# Changing a minibinder against a YqcI/YcgG family protein

The target is a YqcI/YcgG family protein from Halobacteria.

Target sequence: MQRSESSELWTKAGLQDALARDELADWKATRYETFRETMTDENAPYPCYFAVEAEEQGLFRYTFPGAPEDPAARSRLVSALEAYLADYESIGDISSLVVLFEPPSGERRAGAGEDENESEDGQSAETYKRQFWDVLRYLGDHDPEPWPRTVPTDPNHPKWRYCFAGEPLFFVARAPFYEGRRSRHTPHGLEITIQPAGVFEGLSGMSEEGQYARSVIRDRLAEYDSVPSHPDSGDYSDPRRHEWKQYMLPETNAESVARCPLPERSRR

Starting binder: MRSRRRDRRRRFFLRMLLRIFELLQRFMEAARKAAESGSEEDIKRLERLMEYLMFMLFMFMRNYFDFMEDED

Co-folded model of the target and the binder:
Amino acid sequence: MQRSESSELWTKAGLQDALARDELADWKATRYETFRETMTDENAPYPCYFAVEAEEQGLFRYTFPGAPEDPAARSRLVSALEAYLADYESIGDISSLVVLFEPPSGERRAGAGEDENESEDGQSAETYKRQFWDVLRYLGDHDPEPWPRTVPTDPNHPKWRYCFAGEPLFFVARAPFYEGRRSRHTPHGLEITIQPAGVFEGLSGMSEEGQYARSVIRDRLAEYDSVPSHPDSGDYSDPRRHEWKQYMLPETNAESVARCPLPERSRR
Amino acid sequence: MRSRRRDRRRRFFLRMLLRIFELLQRFMEAARKAAESGSEEDIKRLERLMEYLMFMLFMFMRNYFDFMEDED
């Protein structure tokens, strides 16, 4: 790379060069290679064309902050997200930041102090869910800018969107516990895709392109996943729709998160 | 008049065009394989590539139209 990637932000080309030189830590190599294989698998084509195309064109940016519960990793993610948001418009209309956390390990578990509760192994979905929302809470606590005036501050408001650095964002969490919701499955640990809402504004919503794209992707999801779309993957016409319910979907369609886990933000 | 917005649109347009060409090549190869095999698996792959190609063509037509209208 002509410019050094920040320790927090990688291009596809930079990752491929590091892989070819055997310079990438094993867990990072595994996480990236698994992600790329999912996006390019011709035998099980991934449903989101935006994601497939972004990988093909090298429009993703990648960060490997470390363990999702580690404050140092969370701090590195803040820095990576700031850097990404400062530059994403120059990358392209379908760019996203792909956050690939370090997988849990026996050594890390042994050295992490107390286990949470005795049911943690039987509730690995709950652990990933907690980690996801703790990460989003940490990002909010370290937001360098006030909440935008154009977005409600109350997470229970139907038009609420998570914001960071003045940008409305969308999140997609993937994790090992997903089985029927294959589109959200990844085998190695927590993965978060962060999308600036402004990049997709002309490609989503009520635009002709957005309606077409959603129709195509929903049909492909129906084939890819072994469960129907979750009710919270909402009809735009439903006034009770809350975008944040889509960030970390429950494994089953019988479950729903009634209240956003995040606190109301301040505009000050 | 030239602007950073015009340059970004031109690069996006050209990327989209190159991707459409690559997808068309994949589609033609998939069509040949499906014609040879007749298998449901090869036909499904062909149908998905057609869907993907149509998706890219739809995005291309919009950006082409916007590109042609930028000149004063």

All structures and outcomes described here are computed predictions, and none has been measured experimentally.

## Design 1: Tyr52 to Val, Met56 to Ala, Phe58 to Arg, Arg62 to Ser

Predicted affinity falls with these changes to the binder's second helix, so the starting sequence remains the parent, the design that new changes build on. In it, Tyr52 hydrogen bonds to target Glu53, Met56 rests against the same glutamate, and Phe58 lies against target Glu208, Glu209 and Tyr212. Binder Arg62 only grazes the surface. The variant cannot be placed reliably; lost packing is a plausible cause, but no single change can be blamed.

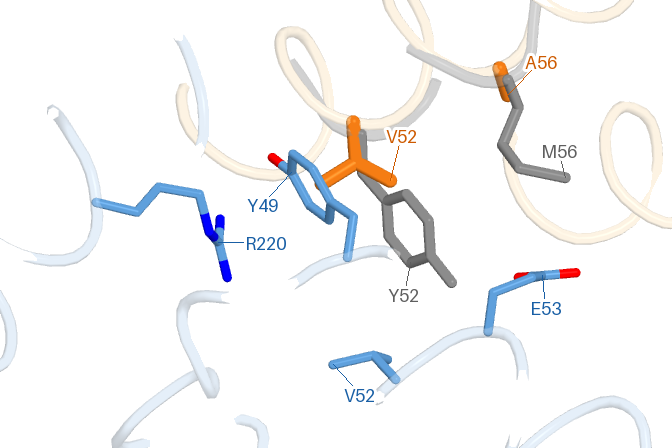
Tyr52 to Val and Met56 to Ala, overlaid on the parent's pose, with old side chains gray, new ones orange, and target Tyr49, Val52 and Glu53 blue. Each close-up shows one of several predicted models, with close polar atoms joined by dashes; a bond that most other predictions lack is treated as absent in the text.

## Design 2: Arg48 to Tyr

This change is predicted to strengthen binding. Binder Arg48 touches target Pro45 and makes a backbone hydrogen bond with target Tyr49, whereas the tyrosine packs against both and also reaches target Arg220. An aromatic ring probably suits this patch, offering a flat face without putting a positive charge near the target's arginine. Tyr48 is carried forward.

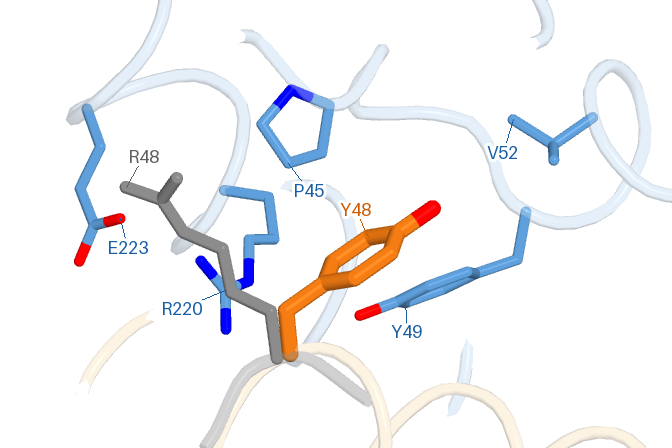
Arg48 to Tyr beside target Pro45, Tyr49 and Arg220.

## Design 3: Phe55 to Arg

Predicted affinity decreases sharply. The parent's Phe55 sits against the rings of target Tyr49 and Phe50, and with arginine no dependable binding arrangement emerges. Burying a charge here probably costs favorable interactions with water that the site cannot repay. The parent is kept.

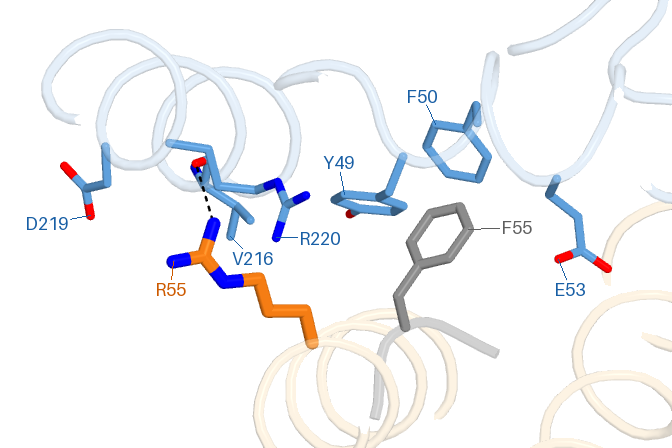
Phe55 to Arg near target Tyr49, Phe50 and Val216.

## Design 4: Phe55 to Val

The modelled interaction gets much stronger. Valine keeps the contacts with target Tyr49 and Phe50 and adds target Tyr212 and Ala213, which the phenylalanine touches in the starting design but not in the parent. A compact nonpolar side chain may let the helix settle better. Consistent with a wider adjustment, binder Phe12 and Arg15 on the first helix pick up contacts with target Ile91. This design becomes the parent.

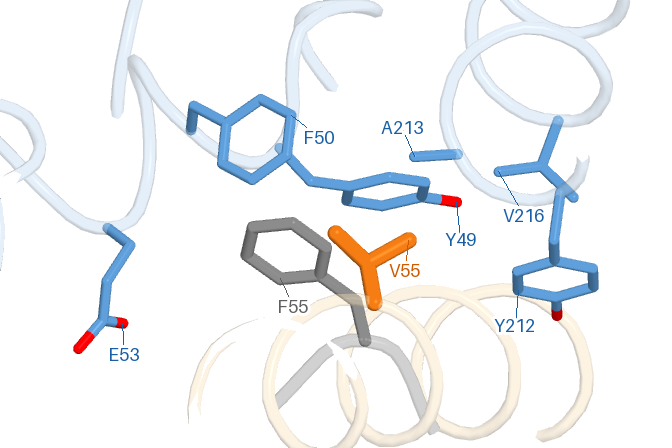
Phe55 to Val among target Tyr49, Phe50, Tyr212 and Ala213.

## Design 5: Arg8 to Tyr, Met59 to Phe, Arg62 to Met, Asn63 to Lys

Predicted affinity rises, and all four changes are kept. Binder Tyr8 extends its position's contact from target Ser90 to Glu89. Binder Phe59 retains target Phe50, Ile94 and Leu203 and adds Asp93, while binder Met62 reaches target Leu203 as well as Gly202.

Binder Lys63 replaces a hydrogen bond to target Asp93 with a salt bridge, and hydrogen bonds to the backbone of target Val199. Both fuller packing and the new polar contacts could help, and their shares cannot be separated.

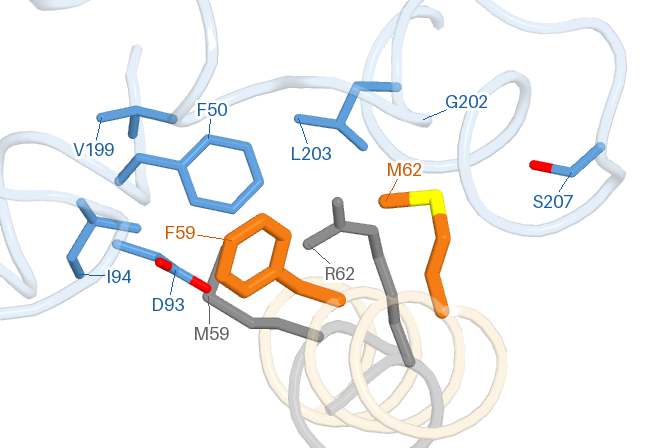
Met59 to Phe and Arg62 to Met with target Phe50, Asp93, Ile94, Gly202 and Leu203.

## Design 6: Arg45 to Lys, Phe58 to Ile

Predicted affinity is essentially unchanged, so the parent stays. Lysine does not maintain the salt bridge from binder Arg45 to target Glu42. Isoleucine covers target Glu209 and Tyr212, as the phenylalanine does, and adds Ala213. Neither the bridge nor the ring appears essential, although opposing effects could cancel.

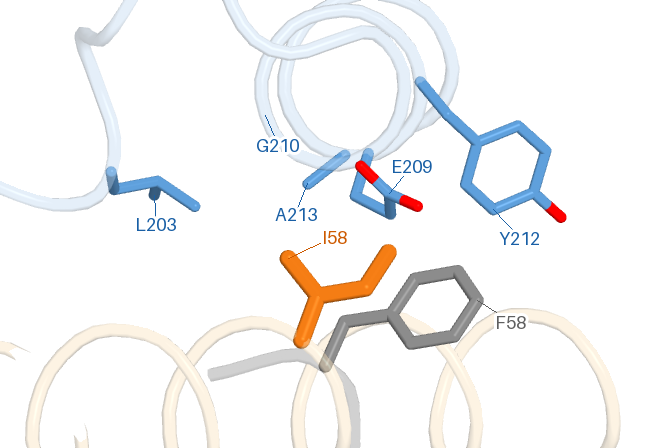
Phe58 to Ile beside target Glu209, Tyr212 and Ala213.

## Design 7: Tyr48 to Phe, Met56 to Arg, Phe59 to Tyr, Phe65 to His

Together these are predicted to weaken binding greatly, and none is kept. The variant has no reliable placement, so only the parent offers clues. There, binder Met56 nestles against target Tyr49, Phe50 and Glu53, and arginine would bring a charge to the same rings as in design 3. That makes it a suspect, but binder Tyr48 and Phe59 also make packing contacts that could suffer. Binder Phe65 merely brushes target Glu209.

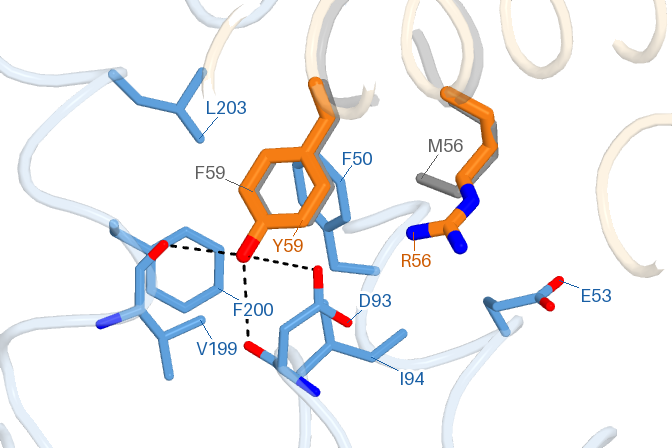
Phe59 to Tyr and Met56 to Arg near target Phe50, Glu53, Asp93 and Ile94.

## Design 8: Tyr52 to Phe, Phe58 to Ile

The modelled interaction holds about steady. Binder Phe52 still lies against target Tyr49, Val52 and Glu53, but without a hydroxyl it loses the hydrogen bond to Glu53. Binder Ile58 again adds target Ala213. In this combination the ring's packing seems sufficient, but with no gain the parent is retained.

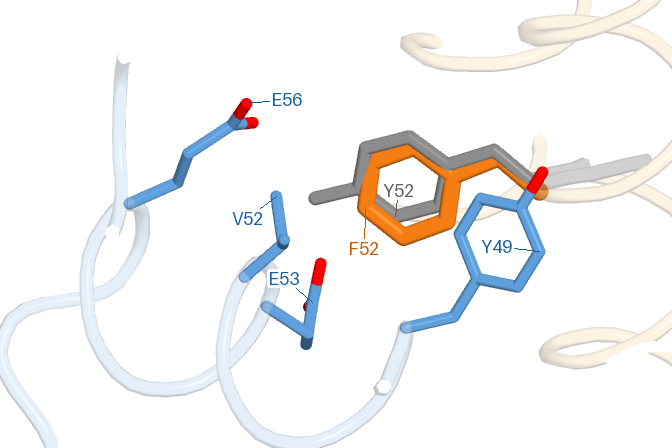
Tyr52 to Phe with target Tyr49, Val52 and Glu53.

## Design 9: Glu29 to Arg, Tyr52 to Ala

Predicted affinity falls steeply, and the pair is dropped. Binder position 29 makes no lasting target contact with either side chain. Binder Ala52 touches only target Tyr49, giving up target Val52 and Glu53 along with the hydrogen bond. Removing the ring is the likelier cause, though an indirect effect of the charge reversal cannot be excluded.

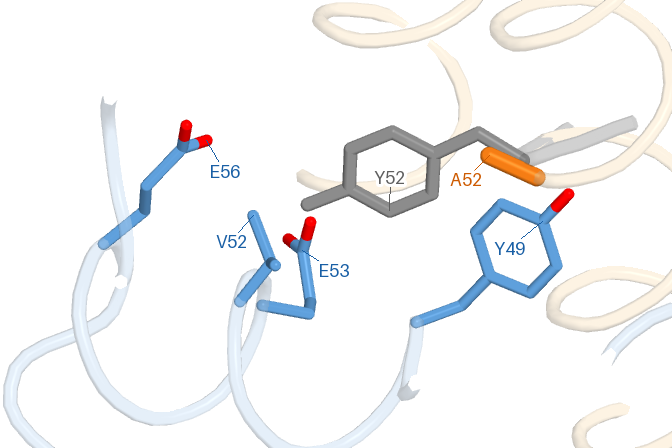
Tyr52 to Ala with target Tyr49, Val52 and Glu53.

## Design 10: Asp7 to Arg

Predicted affinity stays about level. Neither side chain at this first-helix position engages the target consistently, which probably explains why even a charge reversal matters so little. The parent keeps Asp7.

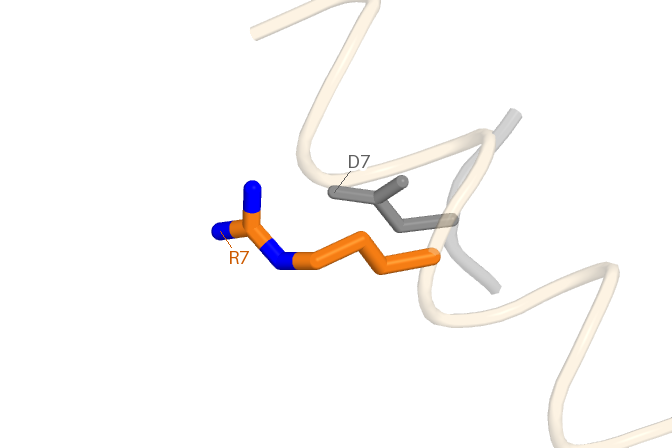
Asp7 to Arg, with no target residue close enough to draw.

## Design 11: Met54 to Ile

No appreciable change in binding strength is predicted, and Met54 stays. Both side chains lean on target Tyr212, suggesting that this contact accepts either a flexible or a branched nonpolar partner.

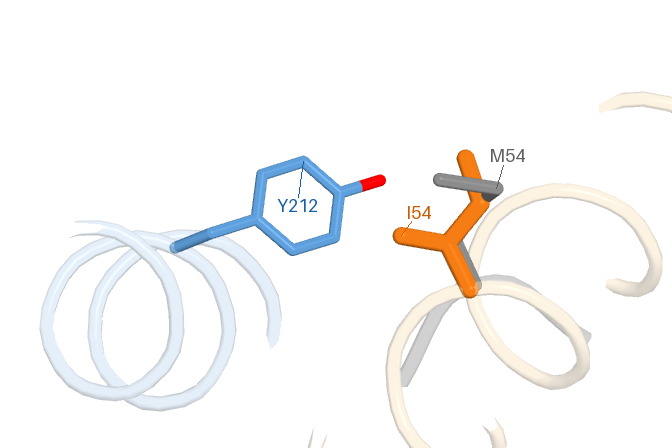
Met54 to Ile beside target Tyr212.

## Design 12: Arg19 to His, Arg26 to Gly

The modelled interaction gets weaker. In the parent, Arg19 forms salt bridges with target Glu53 and Glu56, and binder Arg26 also pairs with Glu56. Histidine hydrogen bonds to target Glu53 and Gln57 but makes no salt bridge, and glycine loses contact. This acidic patch appears to prefer positive partners, although glycine may also destabilize the first helix. Both arginines stay.

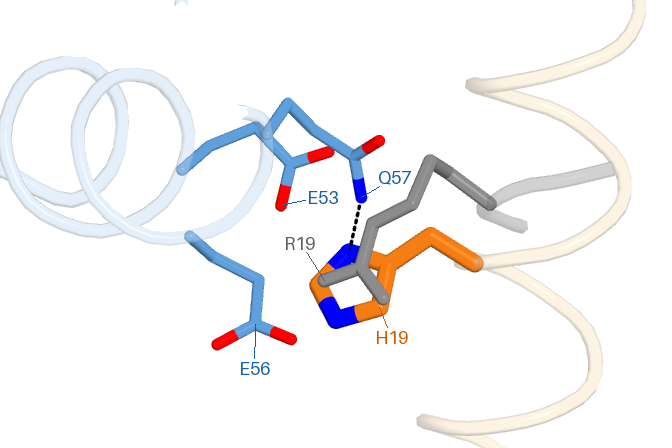
Arg19 to His facing target Glu53, Glu56 and Gln57.

## Design 13: Phe59 to Tyr

Predicted affinity is about the same, so Phe59 remains. Tyrosine keeps target Phe50 and Ile94 and trades packing against target Asp93 and Leu203 for a hydrogen bond to Asp93, apparently an even exchange. This change alone therefore does not account for the large predicted loss in design 7.

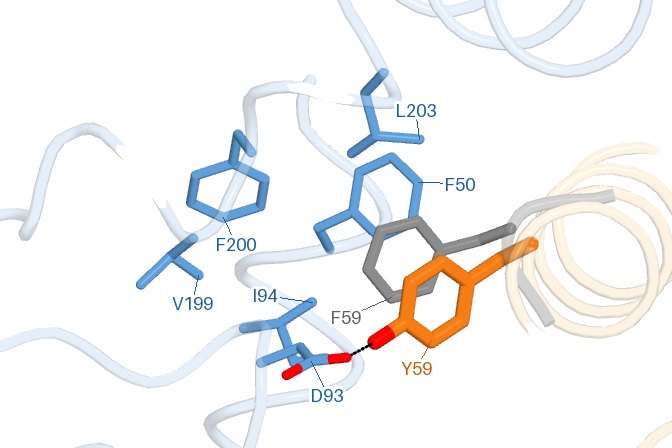
Phe59 to Tyr among target Phe50, Asp93, Ile94 and Leu203.

## Design 14: Leu23 to Phe, Arg45 to Lys, Tyr48 to Asn, Val55 to Thr

Predicted affinity decreases greatly, and the parent stands. No trustworthy bound structure emerges. Asparagine removes the ring that meets target Pro45, Tyr49 and Arg220, while threonine, though shaped like valine, would bring a hydroxyl among target Tyr49, Phe50, Tyr212, Ala213 and Val216. Either could be costly. Their effects cannot be separated from enlarging binder Leu23, at the fringe of target Glu53, or replacing binder Arg45, the partner of target Glu42.

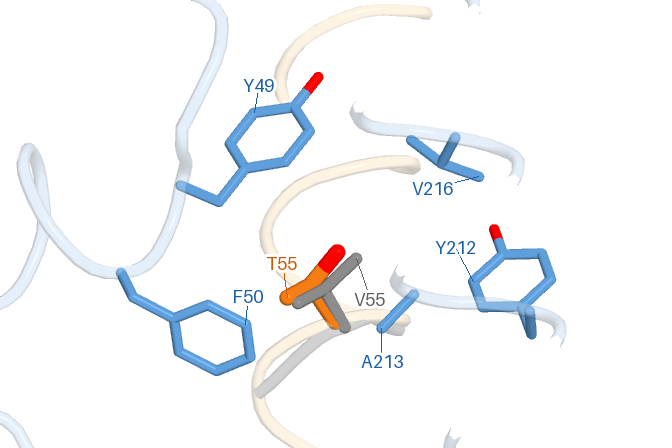
Val55 to Thr, overlaid on the parent's pose, with target Tyr49, Phe50, Tyr212, Ala213 and Val216.

## Design 15: Gln25 to Glu, Phe65 to Met

Predicted affinity increases, making this the new parent. Neither new side chain holds a target contact, and of the old ones only Phe65 skims target Glu209. Elsewhere, binder Phe12 shifts from target Asp93 to Ser90 and Ile91, and binder Lys63 loses its salt bridge to target Asp93. The contacts do not clearly explain the gain.

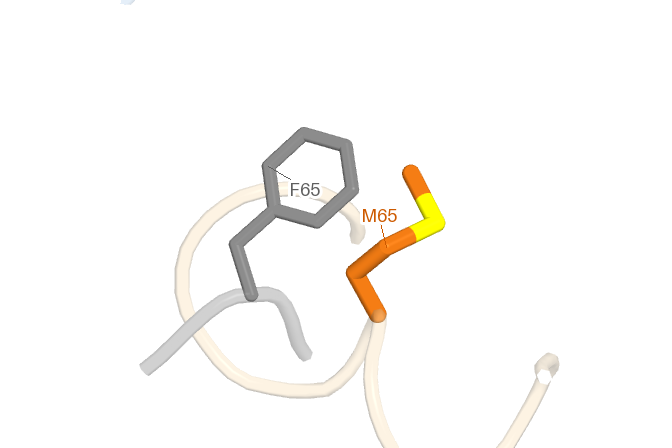
Phe65 to Met, with the old binder overlaid on the new pose and no target residue near enough to draw.

## Design 16: Tyr52 to Phe

On its own, this change is predicted to weaken binding, so Tyr52 is kept. The ring's packing survives, but the hydrogen bond to target Glu53 disappears, and binder Arg15 loses its hydrogen bonds to target Gln57 and the Ile91 backbone. The hydroxyl seems useful here. Design 8 tolerates its removal in a different parent and alongside binder Ile58, so its value probably depends on context.

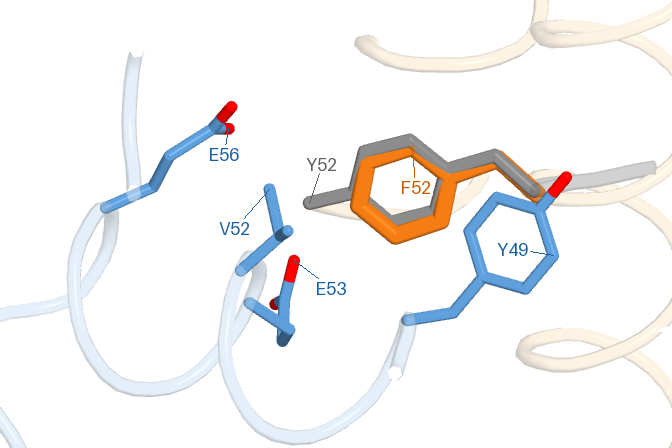
Tyr52 to Phe beside target Tyr49, Val52, Glu53 and Glu56.

## Design 17: Ile20 to Leu

The modelled interaction is about as strong as before. This swap exchanges similar nonpolar side chains in the first helix, neither in sustained contact with the target, so little effect is unsurprising. The parent is unchanged.

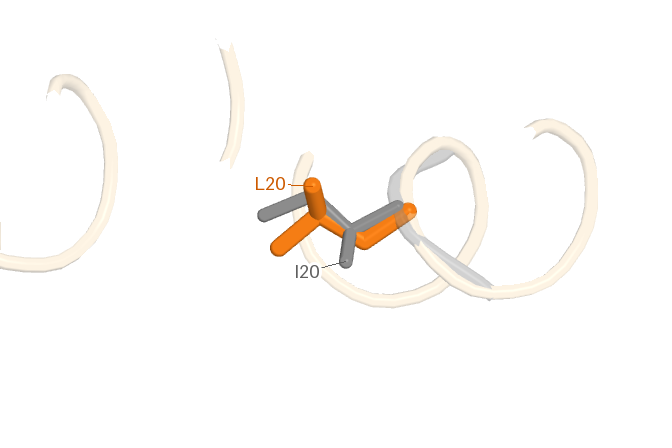
Ile20 to Leu, with no target residue within drawing range.

## Design 18: Ala30 to Lys, Leu53 to Val

Predicted affinity falls, and neither change is adopted. Both binder positions lack stable target contacts in the parent, and afterward Lys30 only just reaches target Glu42. Binder Arg15 lets go of target Gln57, but other polar contacts appear, so the contacts give no clear explanation. Valine favors helices less than leucine does, and may disturb the binder's own structure.

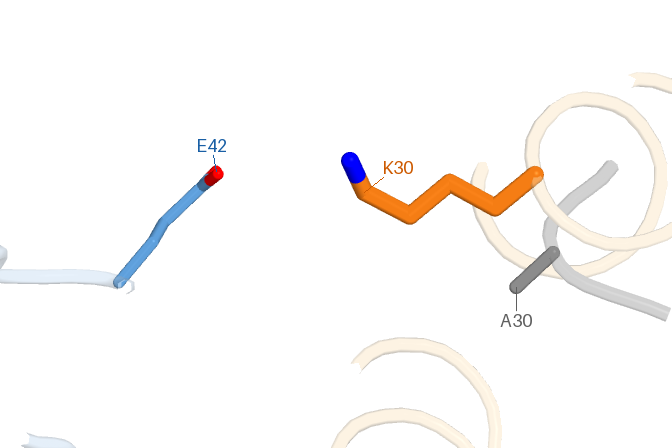
Ala30 to Lys near target Glu42.

## The final design and what the target wants

Design 15 is the best overall, with predicted binding far stronger than at the start. It carries Arg8 to Tyr, Gln25 to Glu, Arg48 to Tyr, Phe55 to Val, Met59 to Phe, Arg62 to Met, Asn63 to Lys and Phe65 to Met.

Final sequence: MRSRRRDYRRRFFLRMLLRIFELLERFMEAARKAAESGSEEDIKRLEYLMEYLMVMLFFFMMKYMDFMEDED

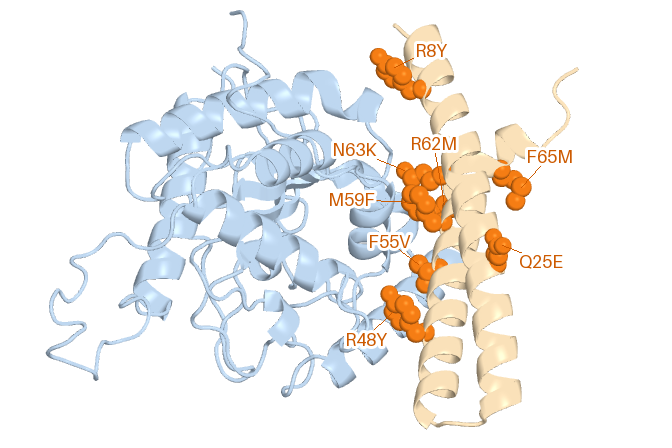
The whole final complex, with the target pale blue, the binder pale orange and side chains that differ from the start as orange spheres.

The predictions favor a largely nonpolar face on the binder's second helix, centered on target Tyr49 and Phe50. The clearest preferences, each isolated by a single change, are compact valine at binder position 55 and tyrosine at 48. Position 52 does best with an aromatic ring, preferably tyrosine, which can hydrogen bond to target Glu53. Binder Met54, Met56, Phe58, Phe59 and Met62 complete the face, with isoleucine apparently tolerated at 54 and 58 and tyrosine at 59.

Around this core, the favored designs place binder Tyr8 and Phe12 along target Glu89 to Gly92, and binder Lys63 at the backbone of target Val199. They keep binder Arg15 near target Gln57 and Ile91, and arginines at binder positions 19 and 26, with Arg19 facing target Glu53 and Glu56. Support for these choices comes from contacts and grouped changes, so it is less direct.

The predictions argue most clearly against arginine or bulky phenylalanine at binder position 55. More tentatively, they disfavor a polar side chain at 55, a charge at 56, removing the ring at 48 or 52, and giving up the arginines at 19 and 26 together.